Side-chain edits to a nanobody against a Vibrio DUF904 protein

The target is a DUF904 domain-containing protein from Vibrio, possibly just one domain of it. Its site spans two helical stretches and the loop between them, with exposed hydrophobic side chains flanked by polar and charged ones.

Target sequence: MDMTVVNEAQKLTKLLDDLRLLESQFNSQLNKYAMDTSENDLKERQRNSVLESLTSSIASKKEEVKTQSQVVQNLIAKI

Starting nanobody (VHH): QVQLVESGGGLVQAGDSLRVSCAGSGFIFSDFFMGWFRQAPGKEREFVASISFTGITDYADSVRGRFTISRDNAESMMYLQMNSLKPEDTAVYYCAAINPGSSSTDGGGVKFYWGQGTQVTVSS

Computed backbone of the complex, before any changes:
């Protein structure tokens, strides 16, 4: 087996694990939604900032996964 | 625009099961985190369950092990299977769609979209 294909597939697995961790973290922040009745504009802005940061990280990680998936697919096609 | 329509609520007895559904339209369903929230009279709306676009789920402790969230992206449907229902599960259940993956270029923050709710009543 070409070790290059194996190494790139292992990188893809790591990226997928990273993405799933970010999704789990986003789910956890949703779990807190009902606790904040928005009585304080600062608290609401802090919650929104955390969710926006996770949203940005998820979008970035999705793109990394897409790119690495193409790398692996291109290597497989050469076999 | 984003539309969410819940259905399947009703009156059941303690120990029964019930499945509520949420139909989404006007958005790319598979791009959104989906969730169920509930609100009992005189109480704040509370989280019940959520499911990411790759299928990762989370549950409130009060429903873990009894409720199962699922989604069908091809049909733009989300479901909540509620088993071993208790009187304290009585509430209006709301479907939610949350956009987690877009740039926040509109300056509005993370956007939550809500359905109208479906009533679930559990009598003893």
């Amino acid at each position: 087996m070409d070790m290059t294909v194996v190494n790139e597939a292992q990188k893809l697995t790591k990226l997928l694990d990273d993405l799933r961790l970010l999704e789990s973290q986003f789910n956890s922040q949703l779990n807190k939604y009902a606790m904040d009745t928005s009585e304080n504009d600062l608290k609401e802005r802090q919650r929104n900032s955390v969710l926006e940061s996770l949203t940005s990280s998820i979008a970035s990680k999705k793109e990394e996964v897409k790119t690495q998936s193409q790398v692996v697919q291109n290597l497989i096609a050469k076999i | 625009q984003v539309q969410l329509v819940e259905s399947g609520g009703g009156l059941v007895q303690a120990g029964d099961s019930l499945r509520v559904s949420c139909a989404g339209s006007g958005f790319i369903f598979s791009d959104f985190f989906m969730g169920w929230f509930r609100q009992a009279p005189g109480k704040e709306r509370e989280f019940v369950a959520s499911i990411s676009f790759t299928g990762i789920t989370d549950y409130a402790d009060s429903v873990r092990g009894r409720f199962t969230i699922s989604r069908d992206n091809a049909e733009s449907m989300m479901y909540l299977q509620m088993n071993s229902l208790k009187p304290e599960d009585t509430a209006v259940y709301y479907c939610a769609a949350i956009n987690p993956g877009s740039s926040s270029t509109d300056g509005g923050g993370v956007k939550f979209y809500w359905g109208q709710g479906t009533q679930v009543t559990v009598s003893s």

Every structure and outcome here is a computed prediction, with nothing measured at the bench. Numbering runs sequentially along each chain, not by an antibody scheme. Edited residues always belong to the binder, and the residues they touch belong to the target. Each mutant is built on the baseline, the best design so far, and compared with it.

1. The edits are phenylalanine 33 to isoleucine in CDR1 and serine 50 to lysine in CDR2. Phe33 lies against target Glu23, Phe26, Asn27, Leu30 and Ile58, while Ser50 hydrogen-bonds to Asn27. This binder is predicted to underperform the baseline badly, with no reliable pose. Losing the ring or crowding Asn27 with lysine could each be responsible.

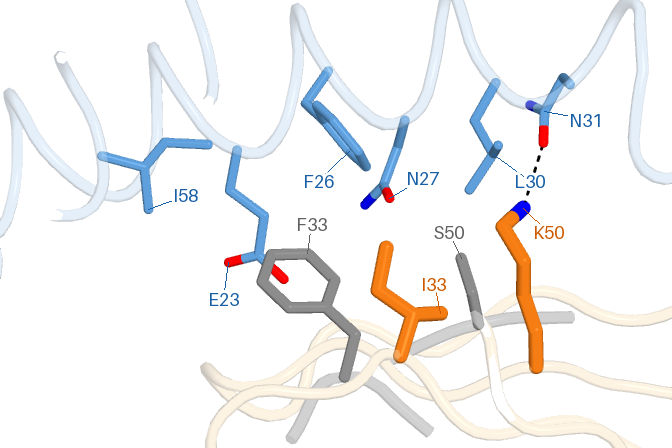
Phenylalanine 33 to isoleucine and serine 50 to lysine near target Phe26 and Asn27, with old side chains gray, new ones orange and target residues blue. In every panel, a dashed line is a polar contact in that particular model; the discussion ignores those that don't recur across predictions.

2. Phenylalanine 53 goes to threonine in CDR2, and isoleucine 98 to tyrosine in CDR3. Phe53 contacts target Glu23, Ile58 and Lys62; Ile98 contacts Phe26 and Leu30. The mutant shows sharply reduced predicted binding and no dependable placement. Threonine may offer too little hydrophobic surface, or tyrosine too much bulk.

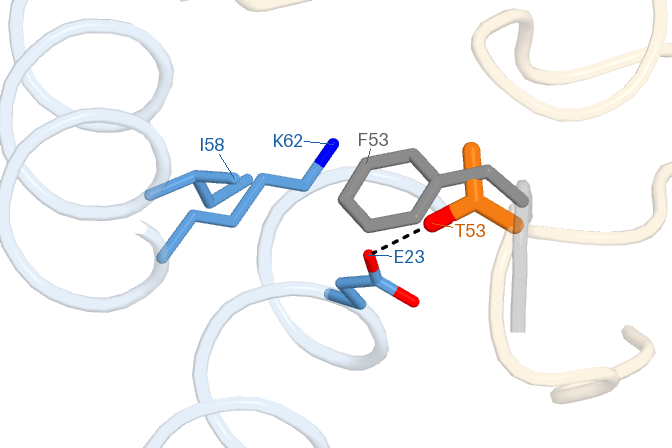
Phenylalanine 53 to threonine beside target Glu23, Ile58 and Lys62.

3. This mutant takes phenylalanine 33 to asparagine and, in CDR3, glycine 109 to lysine. Phe33 covers the patch around target Phe26, and the Gly109 backbone hydrogen-bonds to Glu52. With these edits the modelled complex weakens greatly, and its geometry is uncertain. Asparagine plausibly suits that patch poorly, and lysine may restrict the loop.

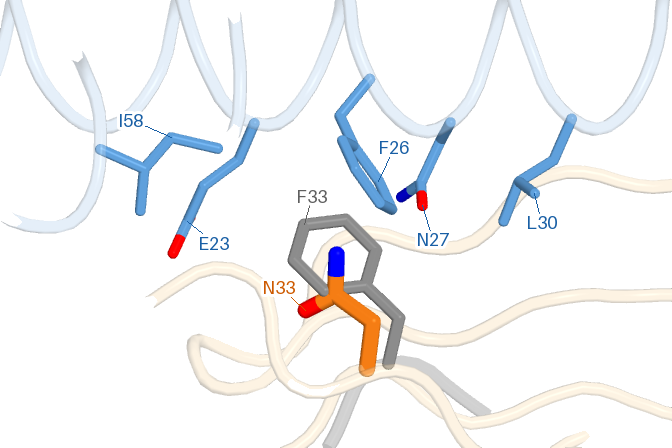
Phenylalanine 33 to asparagine among target Glu23, Phe26, Asn27, Leu30 and Ile58.

4. The edits are serine 50 to glutamate and aspartate 58 to glutamate, both in CDR2. Ser50 hydrogen-bonds to target Asn27; Asp58 rests on Asn27 and hydrogen-bonds to Asn31. The prediction is impaired binding, without a trustworthy pose. Longer side chains may overshoot these short polar links.

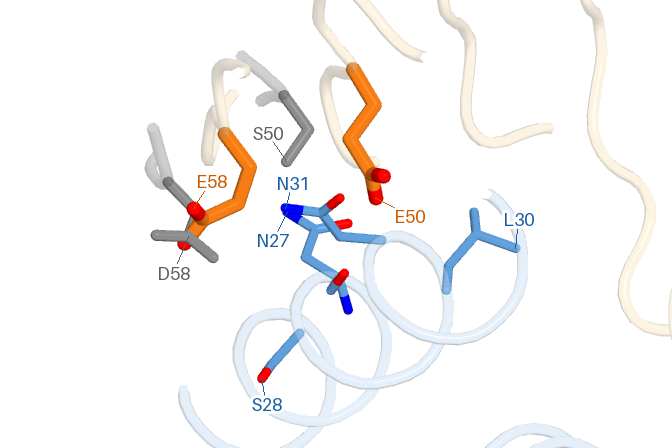
Serine 50 to glutamate and aspartate 58 to glutamate near target Asn27 and Asn31.

5. In CDR3, proline 100 goes to valine and glycine 101 to aspartate. Pro100 touches target Phe26 and makes a backbone hydrogen bond to Thr55; Gly101 only grazes Thr55 and Ala59. Against the baseline, the mutant likely wins on predicted binding. Val100 keeps the Phe26 contact without the hydrogen bond, and Asp101 forms a salt bridge with Lys62. That charge pair may explain the gain, though neither edit is tested alone. Both enter the baseline.

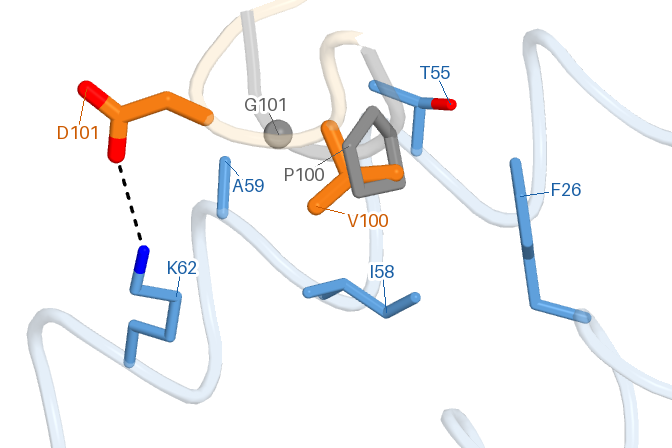
Proline 100 to valine and glycine 101 to aspartate near target Phe26, Thr55 and Lys62.

6. Serine 50 goes to leucine and phenylalanine 53 to tyrosine. Ser50 bonds to target Asn27, and Phe53 now meets Leu19 as well as Glu23, Ile58 and Lys62. This binder is expected to fall far short of the baseline, and it finds no convincing pose. Leucine cannot replace the serine hydrogen bond, and tyrosine's hydroxyl may fit poorly.

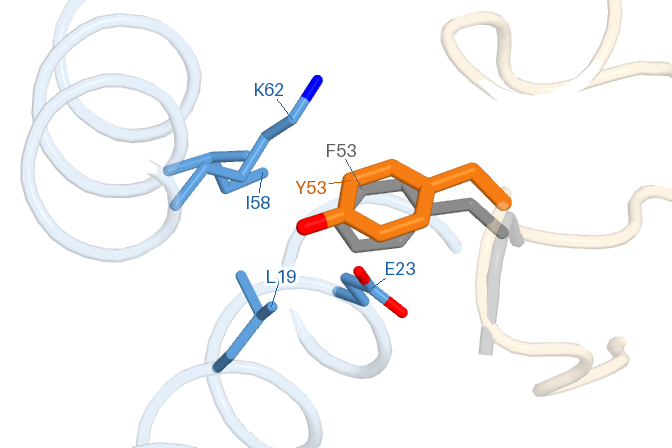
Phenylalanine 53 to tyrosine beside target Leu19, Glu23, Ile58 and Lys62.

7. The edits are phenylalanine 53 to lysine and, in CDR3, serine 102 to tyrosine. Phe53 lies against target Leu19, Glu23, Ile58 and Lys62, whereas Ser102 brushes Thr55 and Ala59. The mutant shows much lower predicted binding and no settled position. Repulsion from Lys62 is one possible cause, and tyrosine's bulk another.

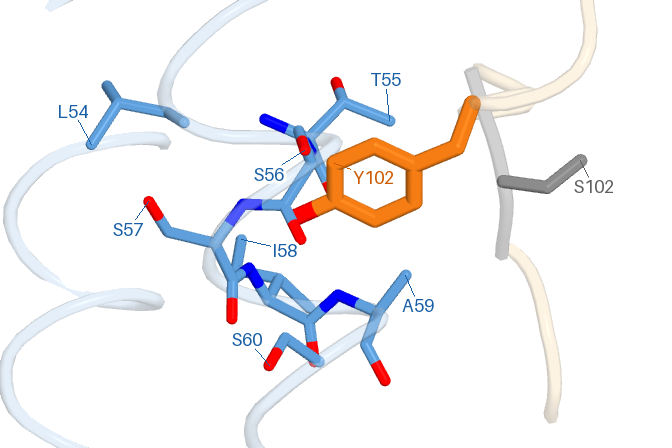
Serine 102 to tyrosine near target Thr55 and Ala59, with the mutant laid onto the earlier design's pose.

8. Isoleucine 56 goes to tyrosine in CDR2, and serine 102 to alanine. Ile56 contacts target Arg20 and Ser24, with a backbone hydrogen bond to Asn27; Ser102 hardly reaches the target. The modelled complex weakens severely and has no reliable arrangement. A ring crowding the helix seems the likelier cause, although alanine is not ruled out.

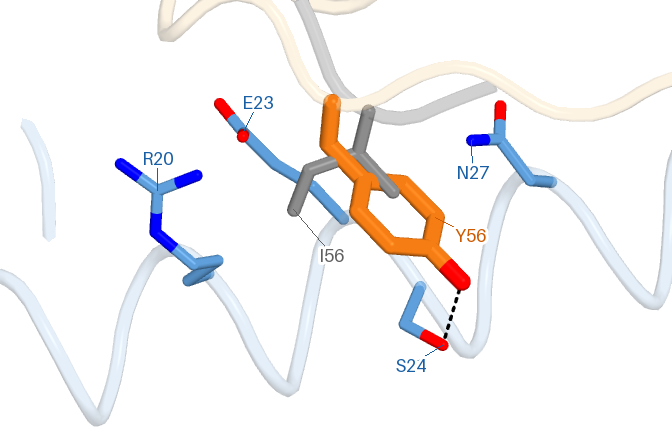
Isoleucine 56 to tyrosine near target Arg20, Ser24 and Asn27.

9. This mutant takes phenylalanine 53 to leucine and isoleucine 56 to valine. Phe53 touches target Leu19, Glu23, Ile58 and Lys62; Ile56 touches Arg20, Ser24 and Asn27. The prediction is improved binding. Leu53 retains only Lys62, Val56 preserves its predecessor's contacts, and binder Phe33 loses Asn27. The contacts do not explain the gain, though smaller hydrophobic side chains may seat more easily. Both edits carry forward.

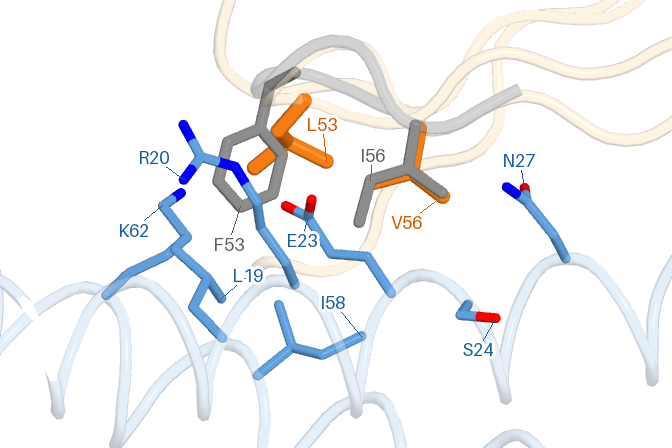
Phenylalanine 53 to leucine and isoleucine 56 to valine near target Arg20, Ser24 and Lys62.

10. The edits are serine 50 to glutamate and, in CDR3, phenylalanine 112 to glutamine. Ser50 bonds to target Asn27, and Phe112 rests on Leu30 and Tyr33. The mutant likely loses heavily on predicted binding, with no credible pose. Glutamine gives up aromatic packing, but glutamate at position 50 also accompanies the loss in mutant 4, so either may matter.

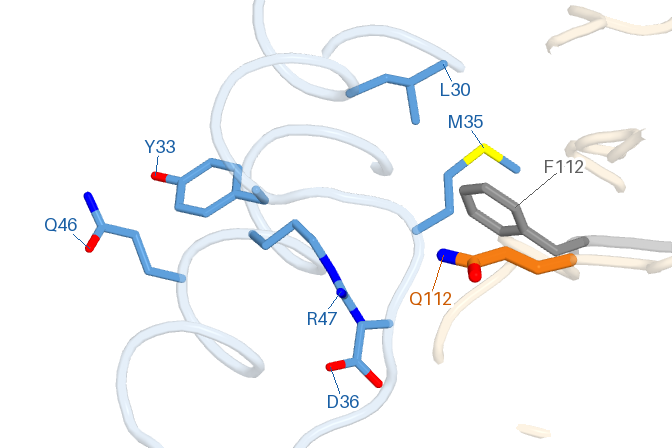
Phenylalanine 112 to glutamine near target Leu30, Tyr33 and Met35.

11. In CDR2, leucine 53 goes to arginine and threonine 54 to histidine. Leu53 touches target Lys62, while Thr54 sits on Glu23 and hydrogen-bonds to it through both backbone and side chain. This binder is predicted to trail the baseline by far and cannot be placed reliably. Arginine may repel Lys62, and histidine may disturb the Glu23 bonds.

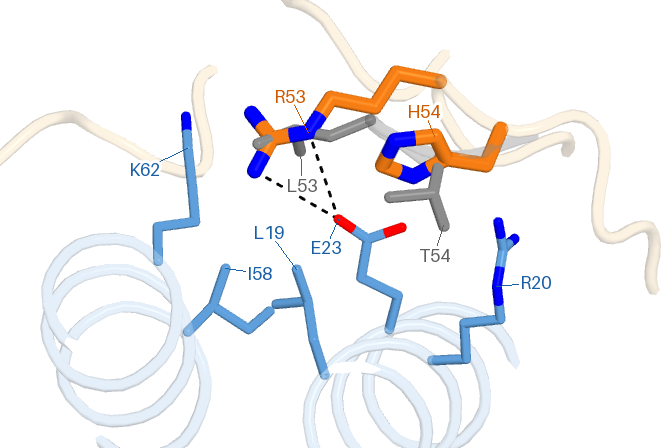
Leucine 53 to arginine and threonine 54 to histidine near target Glu23 and Lys62.

12. Phenylalanine 33 goes to valine and, in CDR3, glycine 107 to arginine. Phe33 meets target Glu23, Phe26 and Ile58; Gly107 has no consistent contact. The mutant shows greatly reduced predicted binding and no clear pose. Valine probably underfills the ring's space, though replacing glycine could also reshape the loop.

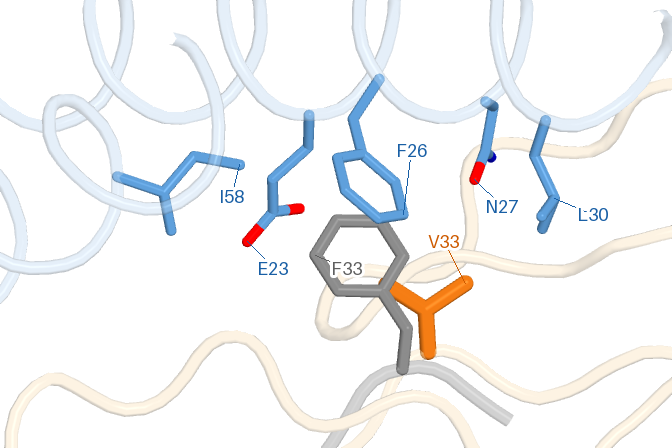
Phenylalanine 33 to valine near target Glu23, Phe26 and Ile58.

13. The edits are threonine 54 to asparagine and valine 100 to asparagine. Thr54 bonds to target Glu23, and Val100 lies against Phe26 and Thr55. With these edits the modelled complex weakens. Asn54 keeps a side-chain bond to Glu23 but loses the backbone one, and Asn100 leaves Phe26, merely skimming Thr55 and Ile58. Binder Phe33 regains Asn27, while binder Phe112 loses Tyr33. Poorer anchoring at either edited position could account for the drop.

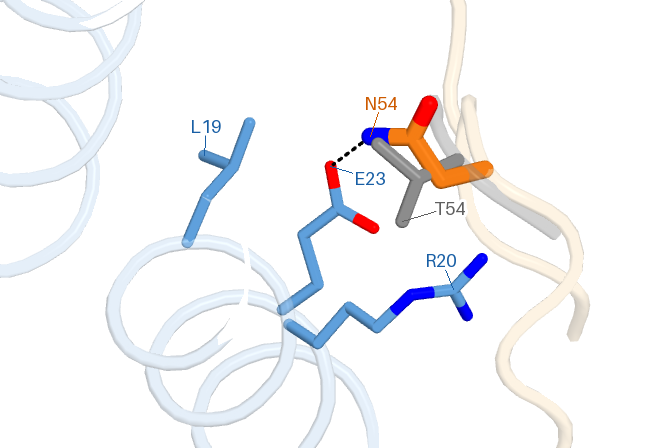
Threonine 54 to asparagine beside target Leu19, Arg20 and Glu23.

14. Phenylalanine 33 and leucine 53 both go to tyrosine. Phe33 contacts target Glu23, Phe26 and Ile58, and Leu53 contacts Lys62. The prediction is severely impaired binding, with the pose unresolved. There may be no room for a hydroxyl at position 33, but tyrosine at 53 also features in the loss in mutant 6.

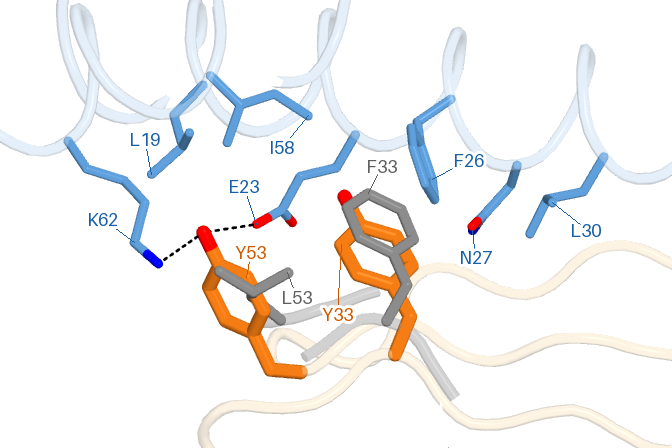
Phenylalanine 33 to tyrosine and leucine 53 to tyrosine near target Phe26, Ile58 and Lys62.

15. This mutant takes phenylalanine 33 to tryptophan and, in CDR2, threonine 57 to valine. Phe33 fits against target Glu23, Phe26 and Ile58; Thr57 only grazes Asn27. It likely loses by a wide margin on predicted binding, and no dependable pose emerges. Since valine preserves threonine's shape, an oversized ring is the more plausible cause.

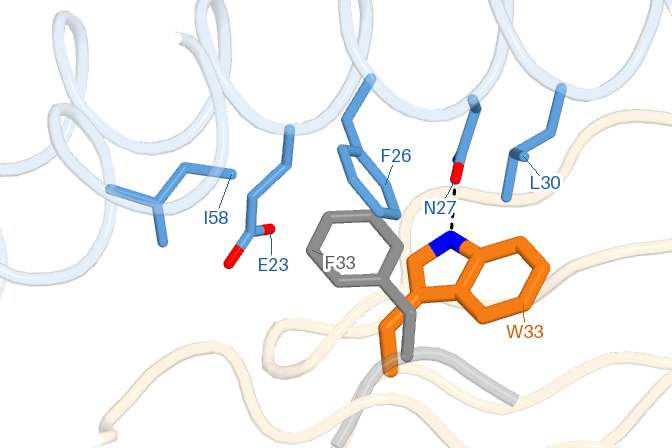
Phenylalanine 33 to tryptophan near target Glu23, Phe26 and Ile58.

16. The edits are phenylalanine 33 to methionine and leucine 53 to phenylalanine. Phe33 touches target Glu23, Phe26 and Ile58, and Leu53 touches Lys62. This binder is predicted to underperform the baseline. Met33 holds only Phe26, while Phe53 reaches Glu23, Ile58 and Lys62. Binder Val56 gains Glu23, but binder Thr54 loses its backbone bond there. Methionine may be an incomplete substitute for the ring, or the drop may partly reverse mutant 9's gain.

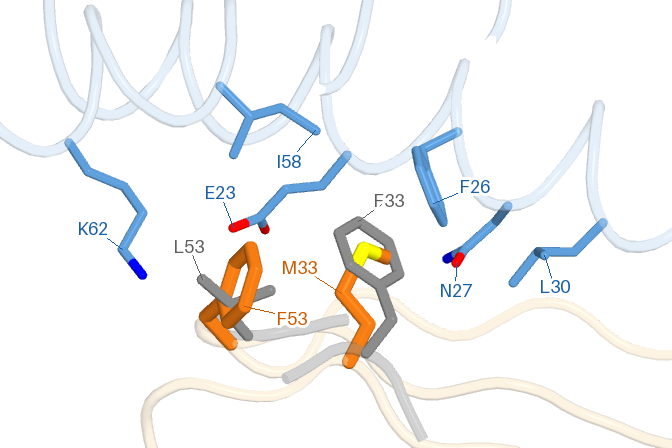
Phenylalanine 33 to methionine and leucine 53 to phenylalanine near target Glu23, Phe26, Ile58 and Lys62.

17. In CDR3, glycine 108 goes to arginine and lysine 111 to proline. Gly108 brushes target Glu52, and Lys111 makes no lasting contact. The mutant shows improved predicted binding. Both new residues lie against target Arg45, which also forms a salt bridge with binder Asp106. Binder Thr105 gains Ser56, the binder's own framework Arg45 gains Leu42, and binder Phe112 loses Tyr33. The pair may shape CDR3 to grip the target's loop, though their contributions cannot be separated. Both are kept.

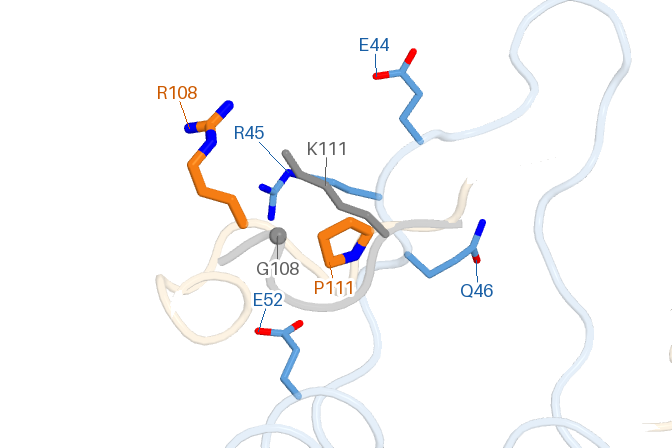
Glycine 108 to arginine and lysine 111 to proline near target Glu44, Arg45, Gln46 and Glu52.

Mutant 17 is the best design overall, carrying Leu53, Val56, Val100, Asp101, Arg108 and Pro111. Its predicted binding is far better than the starting nanobody's, with a moderately confident interface.

Final sequence: QVQLVESGGGLVQAGDSLRVSCAGSGFIFSDFFMGWFRQAPGKEREFVASISLTGVTDYADSVRGRFTISRDNAESMMYLQMNSLKPEDTAVYYCAAINVDSSSTDGRGVPFYWGQGTQVTVSS

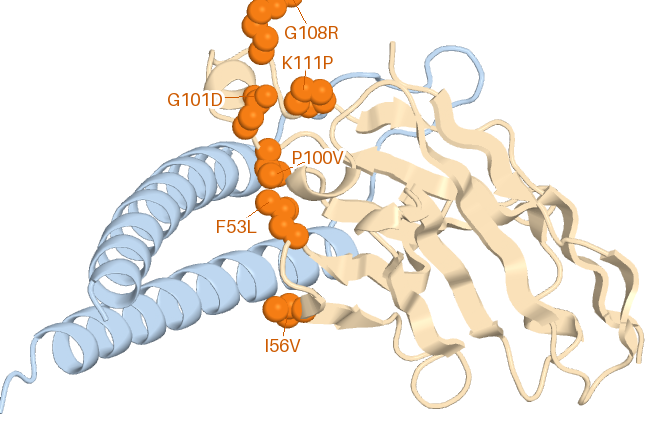
The final complex, with the target pale blue, the binder pale orange and side chains that differ from the start as orange spheres.

The predictions favor hydrophobic cover for target Phe26, Leu30 and Ile58, supplied by binder Phe33, Ile98, Val100 and Phe112. Position 33 appears to need phenylalanine, since every replacement, smaller or larger, accompanies a loss. Along the first helix, they favor short polar side chains: Ser52 and Thr54 for target Glu23, Ser50 for Asn27, and Asp58 for Asn31. Compact hydrophobic residues suit binder positions 53 and 56.

Acidic partners appear to suit the target's basic residues. In the final model, binder Asp106 pairs with target Arg45, and target Lys62 pairs with binder Asp31 rather than Asp101. Binder Arg108 and Pro111 also rest on that arginine, while Gly109, Val110 and Phe112 make backbone hydrogen bonds along target Glu44 to Gln46.

The predictions disfavor enlarging binder Ser50, positive charge or tyrosine at 53, a ring at 56, and polar replacements at 100 or 112. Because all edits come in pairs, these preferences are inferences, best supported where losses recur, at positions 33 and 50.